The target was a glycosyltransferase, or possibly one domain of it, from an unclassified Devosia. The binding site was a mostly helical surface, where exposed leucines and isoleucines lay among polar and charged side chains.

Target sequence: MILVTVGSLLPFDRLITLMDDWAARHPQIKVFAQIGSGRYVPRHMQFLRMEENDAFLLRLERASLVVAHAGIGTILDATALGKPMVLVPRRAEWGEHTTDHQSQTARTLLGRPGIAICDRVSDISRCIRDVTGATSRQDGFSNAAPADFIARLRTALLA

The starting design was a 63-residue minibinder with two helices: MSEEIREAAEEGEEAMEQAFDEAEERGMSEEEEDEYNRSVFNLLEAQFRELVREYLRERRRRQ

Predicted structure:
């Protein structure tokens, strides 16, 4: 099953239409979409608007692939559960977000195993094939980072 | 029980946005910015992964 999510705050009809068109061309593949407050109603995939976080995490656990906006919270959830991802960054110039921080997020993750970025030039079908063809991943945790930022994060999480 | 995960995801998003802004304010080169942002994300990911693992263990105990 492919899980499509736009997060919870802003509509993202561009992503939903892209994936509804893809689902129409791949009827043998189950697609489930969280469409949020968007206006486009899918015709070729199952959907809902919102669900509580426990239910979302269960659905994410069962997904084989996540296709999502490039929001950090969504990415953290999916990577923690070892899910391959296709990311479609929201664009400020199209009114999808107030900033282009999602493009910066996507750039930060470029080249990471199991993640494909679907920008203006890339098509969704190619991105899906790329991440499903790259099944072996090795994540590096050994990178330099600001020590005070790490300390703040650890305090906030309090594991 | 997943409330802590949702809150951590929001805090992680704020932290990355602050890192983006700091890189711009300090005038980092593209290469410096990429290295800095990637390091920040890797640490967020490591901490978040442990939080999710703990949540999953706790959820299984209650089933």
């Amino acid at each position: 099953m492919i899980l499509v999510t736009v997060g919870s705050l802003l509509p993202f009809d561009r992503l939903i239409t892209l994936m509804d068109d893809w689902a129409a061309r791949h009827p043998q593949i189950k697609v489930f979409a969280q469409i949020g407050s968007g206006r486009y109603v899918p015709r070729h995939m199952q959907f809902l608007r919102m669900e509580e976080n426990d239910a979302f995490l269960l659905r994410l656990e069962r997904a084989s692939l996540v296709v999502a906006h490039a929001g950090i919270g969504t990415i953290l959830d999916a990577t923690a559960l070892g899910k391959p991802m296709v990311l479609v960054p929201r664009r400020a110039e199209w009114g999808e977000h107030t900033t282009d921080h999602q493009s910066q997020t996507a750039r930060t993750l470029l080249g990471r195993p199991g993640i494909a970025i679907c920008d203006r030039v890339s098509d969704i079908s190619r991105c899906i094939r790329d991440v499903t063809g790259a099944t072996s991943r090795q994540d590096g945790f050994s990178n330099a980072a600001p020590a005070d930022f790490i300390a703040r994060l650890r305090t906030a999480l309090l594991a | 029980m997943s409330e802590e995960i949702r809150e951590a995801a929001e805090e992680g998003e704020e932290a990355m946005e602050q890192a983006f802004d700091e890189a711009e304010e300090r005038g980092m080169s593209e290469e410096e910015e990429d290295e800095y942002n990637r390091s920040v994300f890797n640490l967020l990911e490591a901490q978040f992964r442990e939080l999710v693992r703990e949540y999953l263990r706790e959820r299984r105990r209650r089933q």

All structures and binding effects here are model predictions, and experiments might show otherwise. Each mutant was compared with the baseline, the best design up to that point. Mutated residues always belong to the binder, and the partners they touch to the target.

The first mutant had lysine in place of Arg6, which grazed the target's Asn53, and leucine in place of Asn37, which rested on Thr108. It ranked far worse. Both new side chains only brushed those partners, and the binder shifted, losing its contacts from Phe41 and Asn42 to the target's Arg112. Leucine may have suited this polar spot poorly.

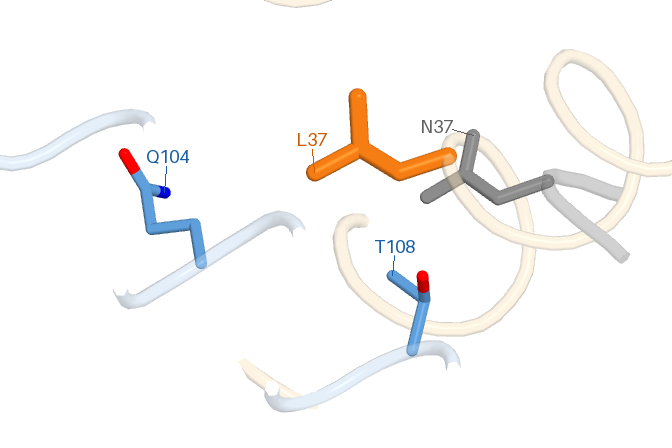
Leucine in place of Asn37 near Gln104 and Thr108, with the old side chain gray, the new one orange and target residues blue. Throughout, dashed lines are the polar contacts of just the one model drawn; the discussion ignores those that don't recur across predictions.

Next came isoleucine in place of Glu11, which had no steady partner, and valine in place of Phe48, which lay against the target's Leu76 and Asp77. This was predicted to impair binding severely. Ile11 reached Leu157, but Val48 kept only Leu76, probably being too short to span both partners.

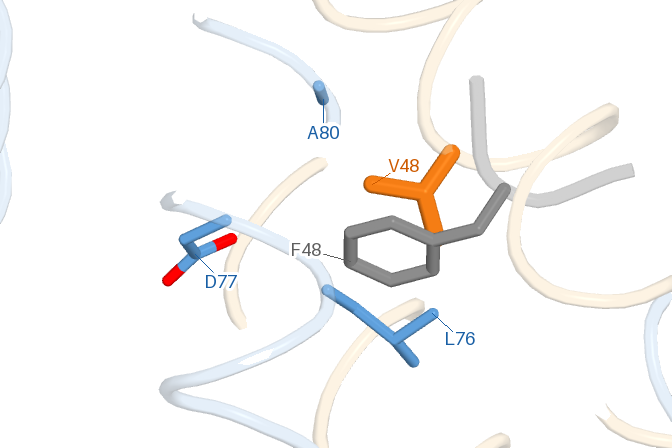
Valine in place of Phe48, with the target's Leu76, Asp77 and Ala80.

Phe20, on the first helix, covered the target's His101, Gln104 and Thr105. Threonine in its place, together with isoleucine in place of Ala46, which made no lasting contact, ranked far worse. The binder could not be placed reliably, so losing the ring's broad surface is only a plausible cause.

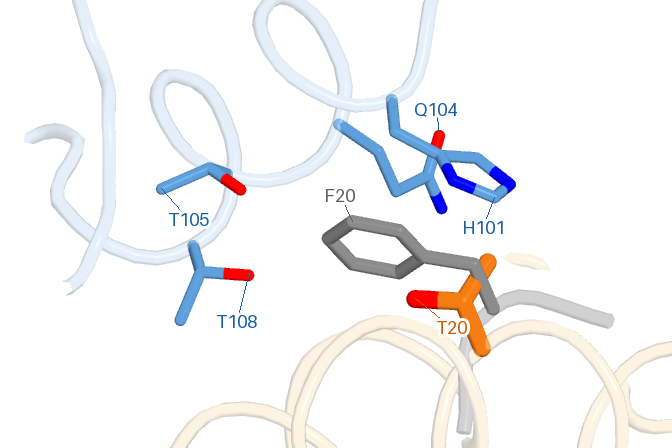
Threonine in place of Phe20, with the target's His101, Gln104, Thr105 and Thr108.

Tyrosine in place of that same Phe20 was paired with valine in place of Ala9, which sat against the target's Gly73. Predicted binding was greatly impaired, and again the placement was uncertain. Either the added hydroxyl or the branched valine could have crowded a close fit.

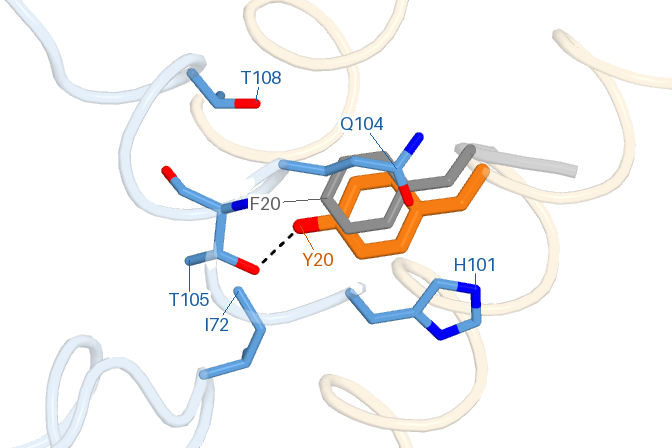
Tyrosine in place of Phe20, with the target's Ile72, His101, Gln104 and Thr105.

Another mutant carried tyrosine in place of Glu17, which leaned on the target's His101, and threonine in place of Asp34, which formed a salt bridge with Arg107. It ranked better and became the baseline. Tyr17 still lay against His101, while Thr34 had no steady partner. An aromatic ring may make a better neighbor for histidine, and exposed salt bridges often contribute little, though neither mutation was tested alone.

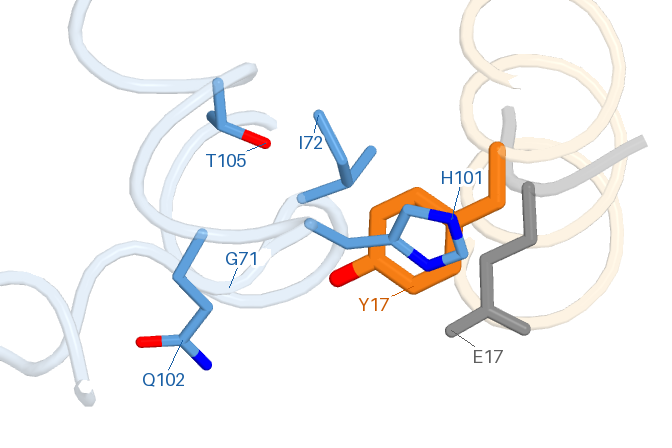
Tyrosine in place of Glu17, with the target's Ile72, His101 and Thr105.

Methionine in place of Phe20, over the target's His101 patch, came with tryptophan in place of Tyr55, which hydrogen-bonded to Asp54 and touched Leu57. The pair was predicted to impair binding. Trp55 kept both contacts and added Leu58, but Met20 let go of His101, and the binder's Ser2 lost hydrogen bonds to the target's Asn53 and Asp54. A flexible chain may have covered the patch less well than a flat ring.

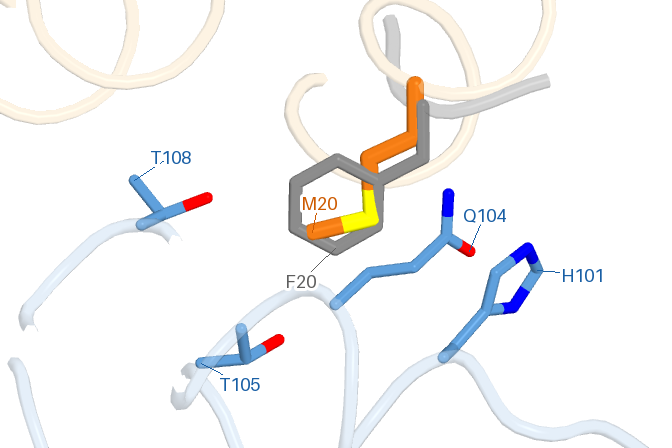
Methionine in place of Phe20, with the target's His101, Gln104 and Thr105.

Valine in place of Phe20, at the same patch, was combined with tyrosine in place of Leu51, which had no regular partner. The mutant ranked far worse and gave no dependable model of the complex. Four different replacements of Phe20 had now fared badly, suggesting a specific fit, although each came with a second mutation.

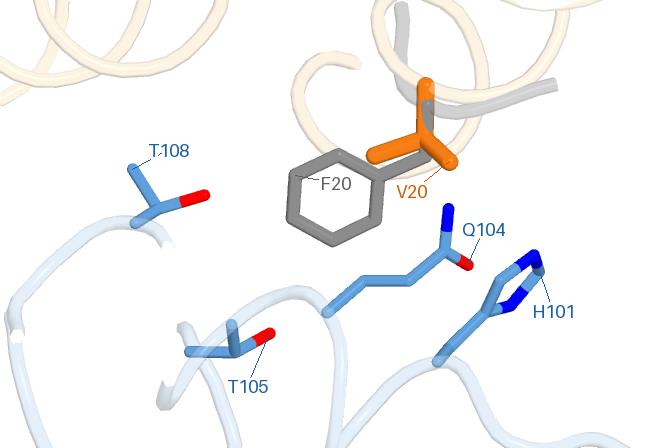
Valine in place of Phe20, laid onto the earlier design's pose, with the target's His101, Gln104 and Thr105.

On the second helix, histidine in place of Phe48, which touched the target's Leu76 and Asp77, accompanied arginine in place of Leu56, which just reached Glu61 and Leu81. These were predicted to improve binding, and both joined Tyr17 and Thr34 in the baseline. His48 stayed on Leu76 and hydrogen-bonded to Asp77, while Arg56 lay along Leu81 and formed a salt bridge with Glu61. Each offered a carboxylate a polar partner while covering a leucine, which probably explains the gain.

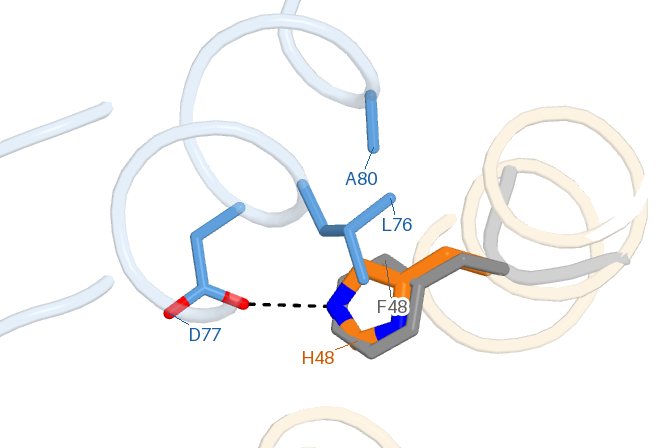
Histidine in place of Phe48, with the target's Leu76, Asp77 and Ala80.

Tryptophan was then tried in place of both Asn42, which hydrogen-bonded to the target's Arg112, and Arg59, which touched Leu58 and paired with Glu61. The result ranked worse. Trp42 found no steady partner and Trp59 only skimmed Leu58, so bulk apparently could not replace the two polar interactions.

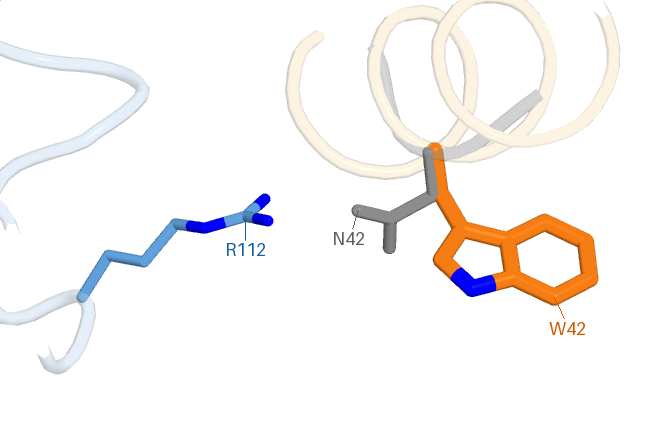
Tryptophan in place of Asn42, with the target's Arg112.

Proline in place of His48 and histidine in place of Tyr55 altered the residues that hydrogen-bonded to the target's Asp77 and Asp54, respectively. The mutant ranked far below the baseline, with no trustworthy placement. Proline lacks the amide hydrogen a helix needs and may have distorted this central stretch.

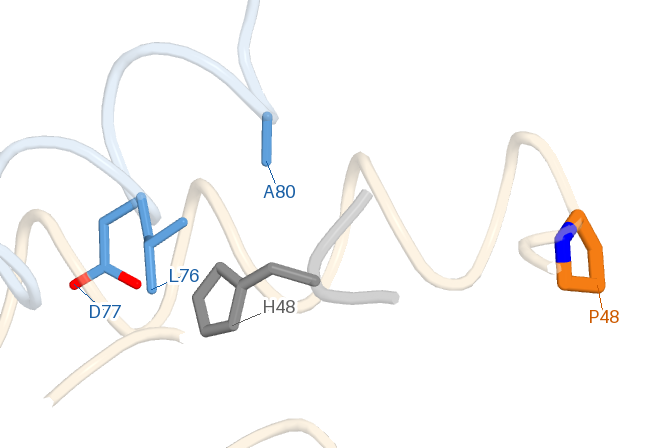
Proline in place of His48, laid onto the earlier design's pose, with the target's Leu76, Asp77 and Ala80.

Aspartate in place of Tyr17, the partner of the target's His101, was joined by phenylalanine in place of His48, which held Leu76 and Asp77. Together they were predicted to impair binding. Asp17 touched and hydrogen-bonded to His101, while the restored Phe48 kept both neighbors but could not hydrogen-bond to Asp77. Losing either that bond or the ring at 17 could account for the decline.

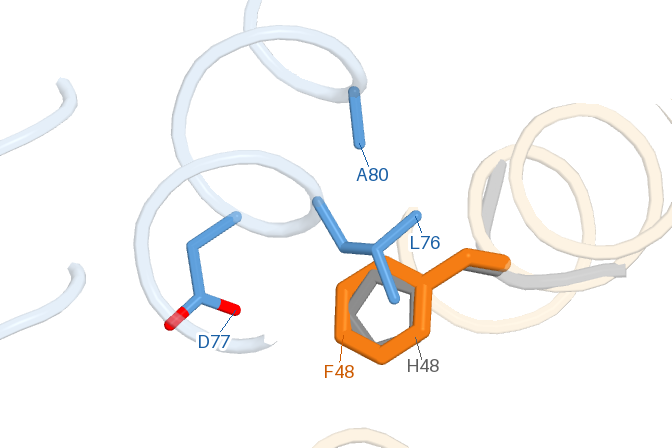
Phenylalanine in place of His48, with the old binder laid onto the new pose, beside the target's Leu76, Asp77 and Ala80.

A conservative pair followed: aspartate in place of Glu33, now only brushing the target's Gln104, and methionine in place of Leu44, which sat on Leu76. It ranked worse. The binder moved, Asp33 had no stable contact, and Met44 merely grazed Ile72 and Leu76. Leucine's compact branching may have fitted that nonpolar surface more snugly.

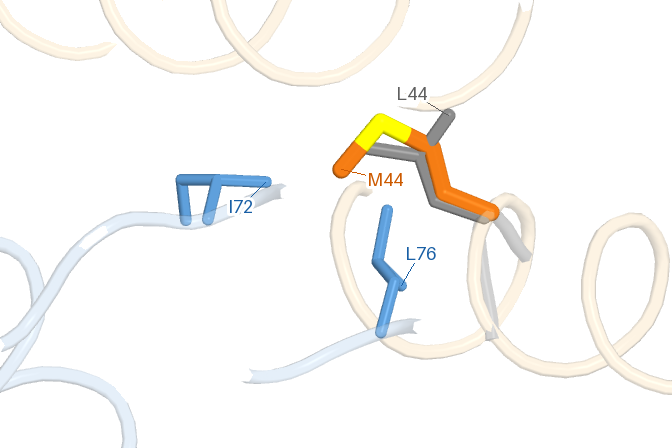
Methionine in place of Leu44, with the target's Ile72 and Leu76.

With glutamine in place of His48, beside the target's Leu76 and Asp77, and methionine in place of Val52, which touched Ala80 and Leu81, the ranking was essentially unchanged, and the baseline stayed. Gln48 preserved the hydrogen bond to Asp77 and added Ala80, while Met52 extended to Leu57 and Asp77. The extra contacts brought no net gain, but the result suggested that position 48 could do without a ring if it still reached Asp77 with a donor.

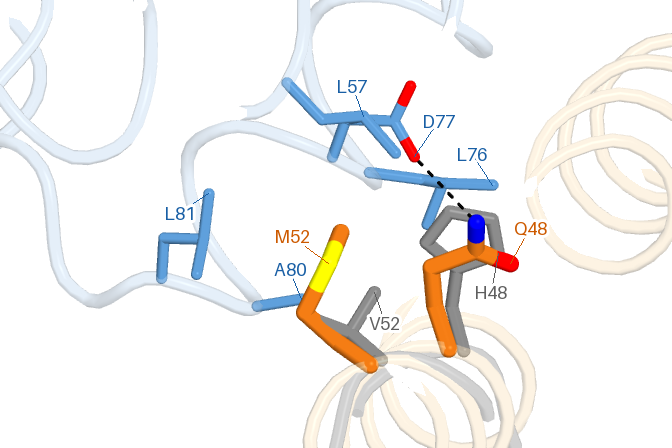
Methionine in place of Val52 and glutamine in place of His48, with the target's Leu57, Leu76, Asp77, Ala80 and Leu81.

Arg38 hydrogen-bonded to the target's backbone at Thr108 and Leu110, and Tyr55 held Asp54 and Leu57. Tyrosine in place of Arg38, with isoleucine in place of Tyr55, was predicted to impair binding sharply. The binder shifted, and although Tyr38 touched Thr108 and Leu109 and bonded to Arg112, the backbone bonds were gone. Ile55 had no steady contact, so two polar anchors had probably been lost at once.

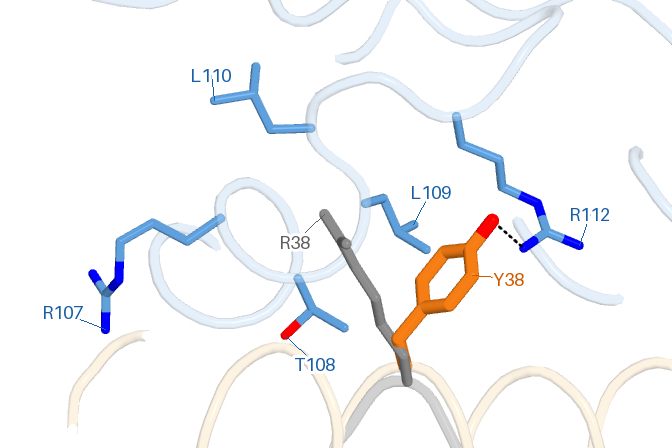
Tyrosine in place of Arg38, with the target's Thr108, Leu109, Leu110 and Arg112.

Valine in place of Phe41, which nestled among the target's Ile75, Leu76, Leu109 and Arg112, came with leucine in place of Asn42, the hydrogen-bond partner of Arg112. This ranked far worse. In the displaced binder, Val41 touched only Thr108, Leu42 met Phe141, and the first helix lost several contacts. Valine was likely too small to fill the ring's hydrophobic seat.

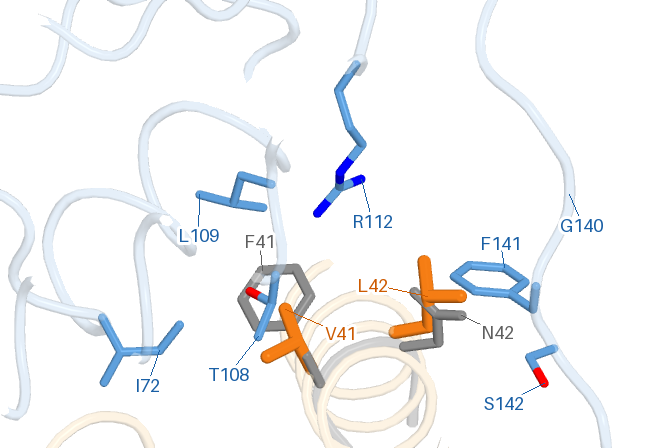
Valine in place of Phe41 and leucine in place of Asn42, with the old binder laid onto the new pose, near the target's Thr108, Leu109, Arg112 and Phe141.

Leucine in place of Asn37, on the target's Thr108, returned alongside glutamine in place of Asn42, which bonded to Arg112. Predicted binding was again heavily impaired. Leu37 hardly reached Thr108, Gln42 had no lasting partner, and the binder shifted. As in the first mutant, its Phe20 left the target's Thr105 and its Phe41 left Arg112, which points toward the shared Leu37 without proving it responsible.

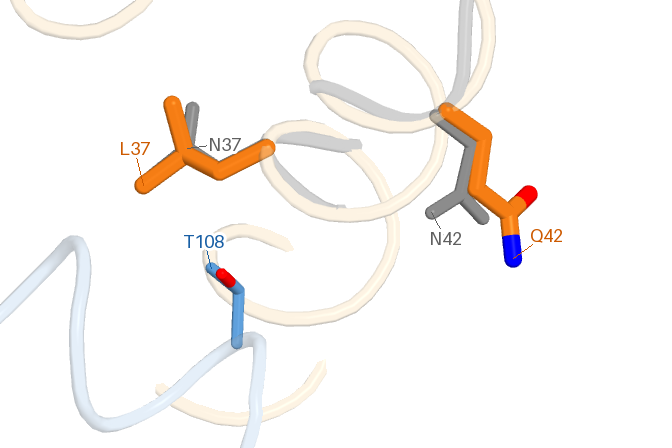
Glutamine in place of Asn42 and leucine in place of Asn37, with the old binder laid onto the new pose, near the target's Thr108.

The best design therefore carried tyrosine in place of Glu17, threonine in place of Asp34, histidine in place of Phe48 and arginine in place of Leu56. It ranked far better than the start, with a confidently predicted interface.

Final sequence: MSEEIREAAEEGEEAMYQAFDEAEERGMSEEEETEYNRSVFNLLEAQHRELVREYRRERRRRQ

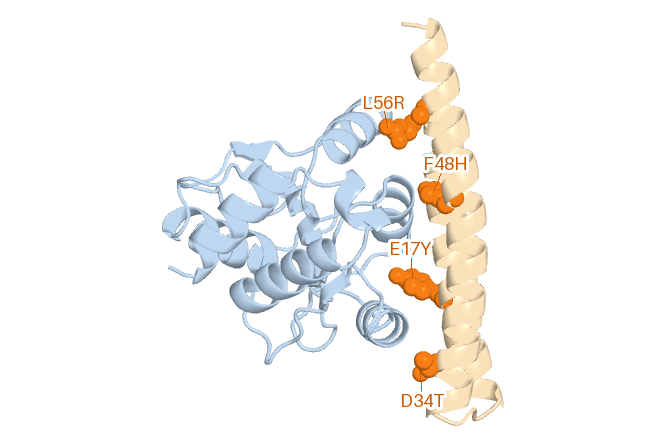
The final complex, with the target pale blue, the binder pale orange and the side chains that differ from the start as orange spheres.

For this target, the predictions favor a nonpolar center bordered by well-matched polar groups, bearing in mind that all mutations came in pairs. The binder's Phe41 and Leu44 cover the target's Leu76 region, while its Phe20 and Tyr17 present rings to the patch around the target's His101. The acidic side of the site favors a hydrogen-bond donor at binder position 48 for Asp77, tyrosine at 55 for Asp54, and arginines at 56 and 59 for Glu61. Near the target's Thr108 and Arg112, the predictions favor keeping the binder's Asn37, Arg38 and Asn42, whereas the salt bridge from position 34 appeared dispensable. They argue against replacing Phe20, putting valine at 41 or 48, inserting proline into the second helix, or trading polar anchors for hydrophobic bulk.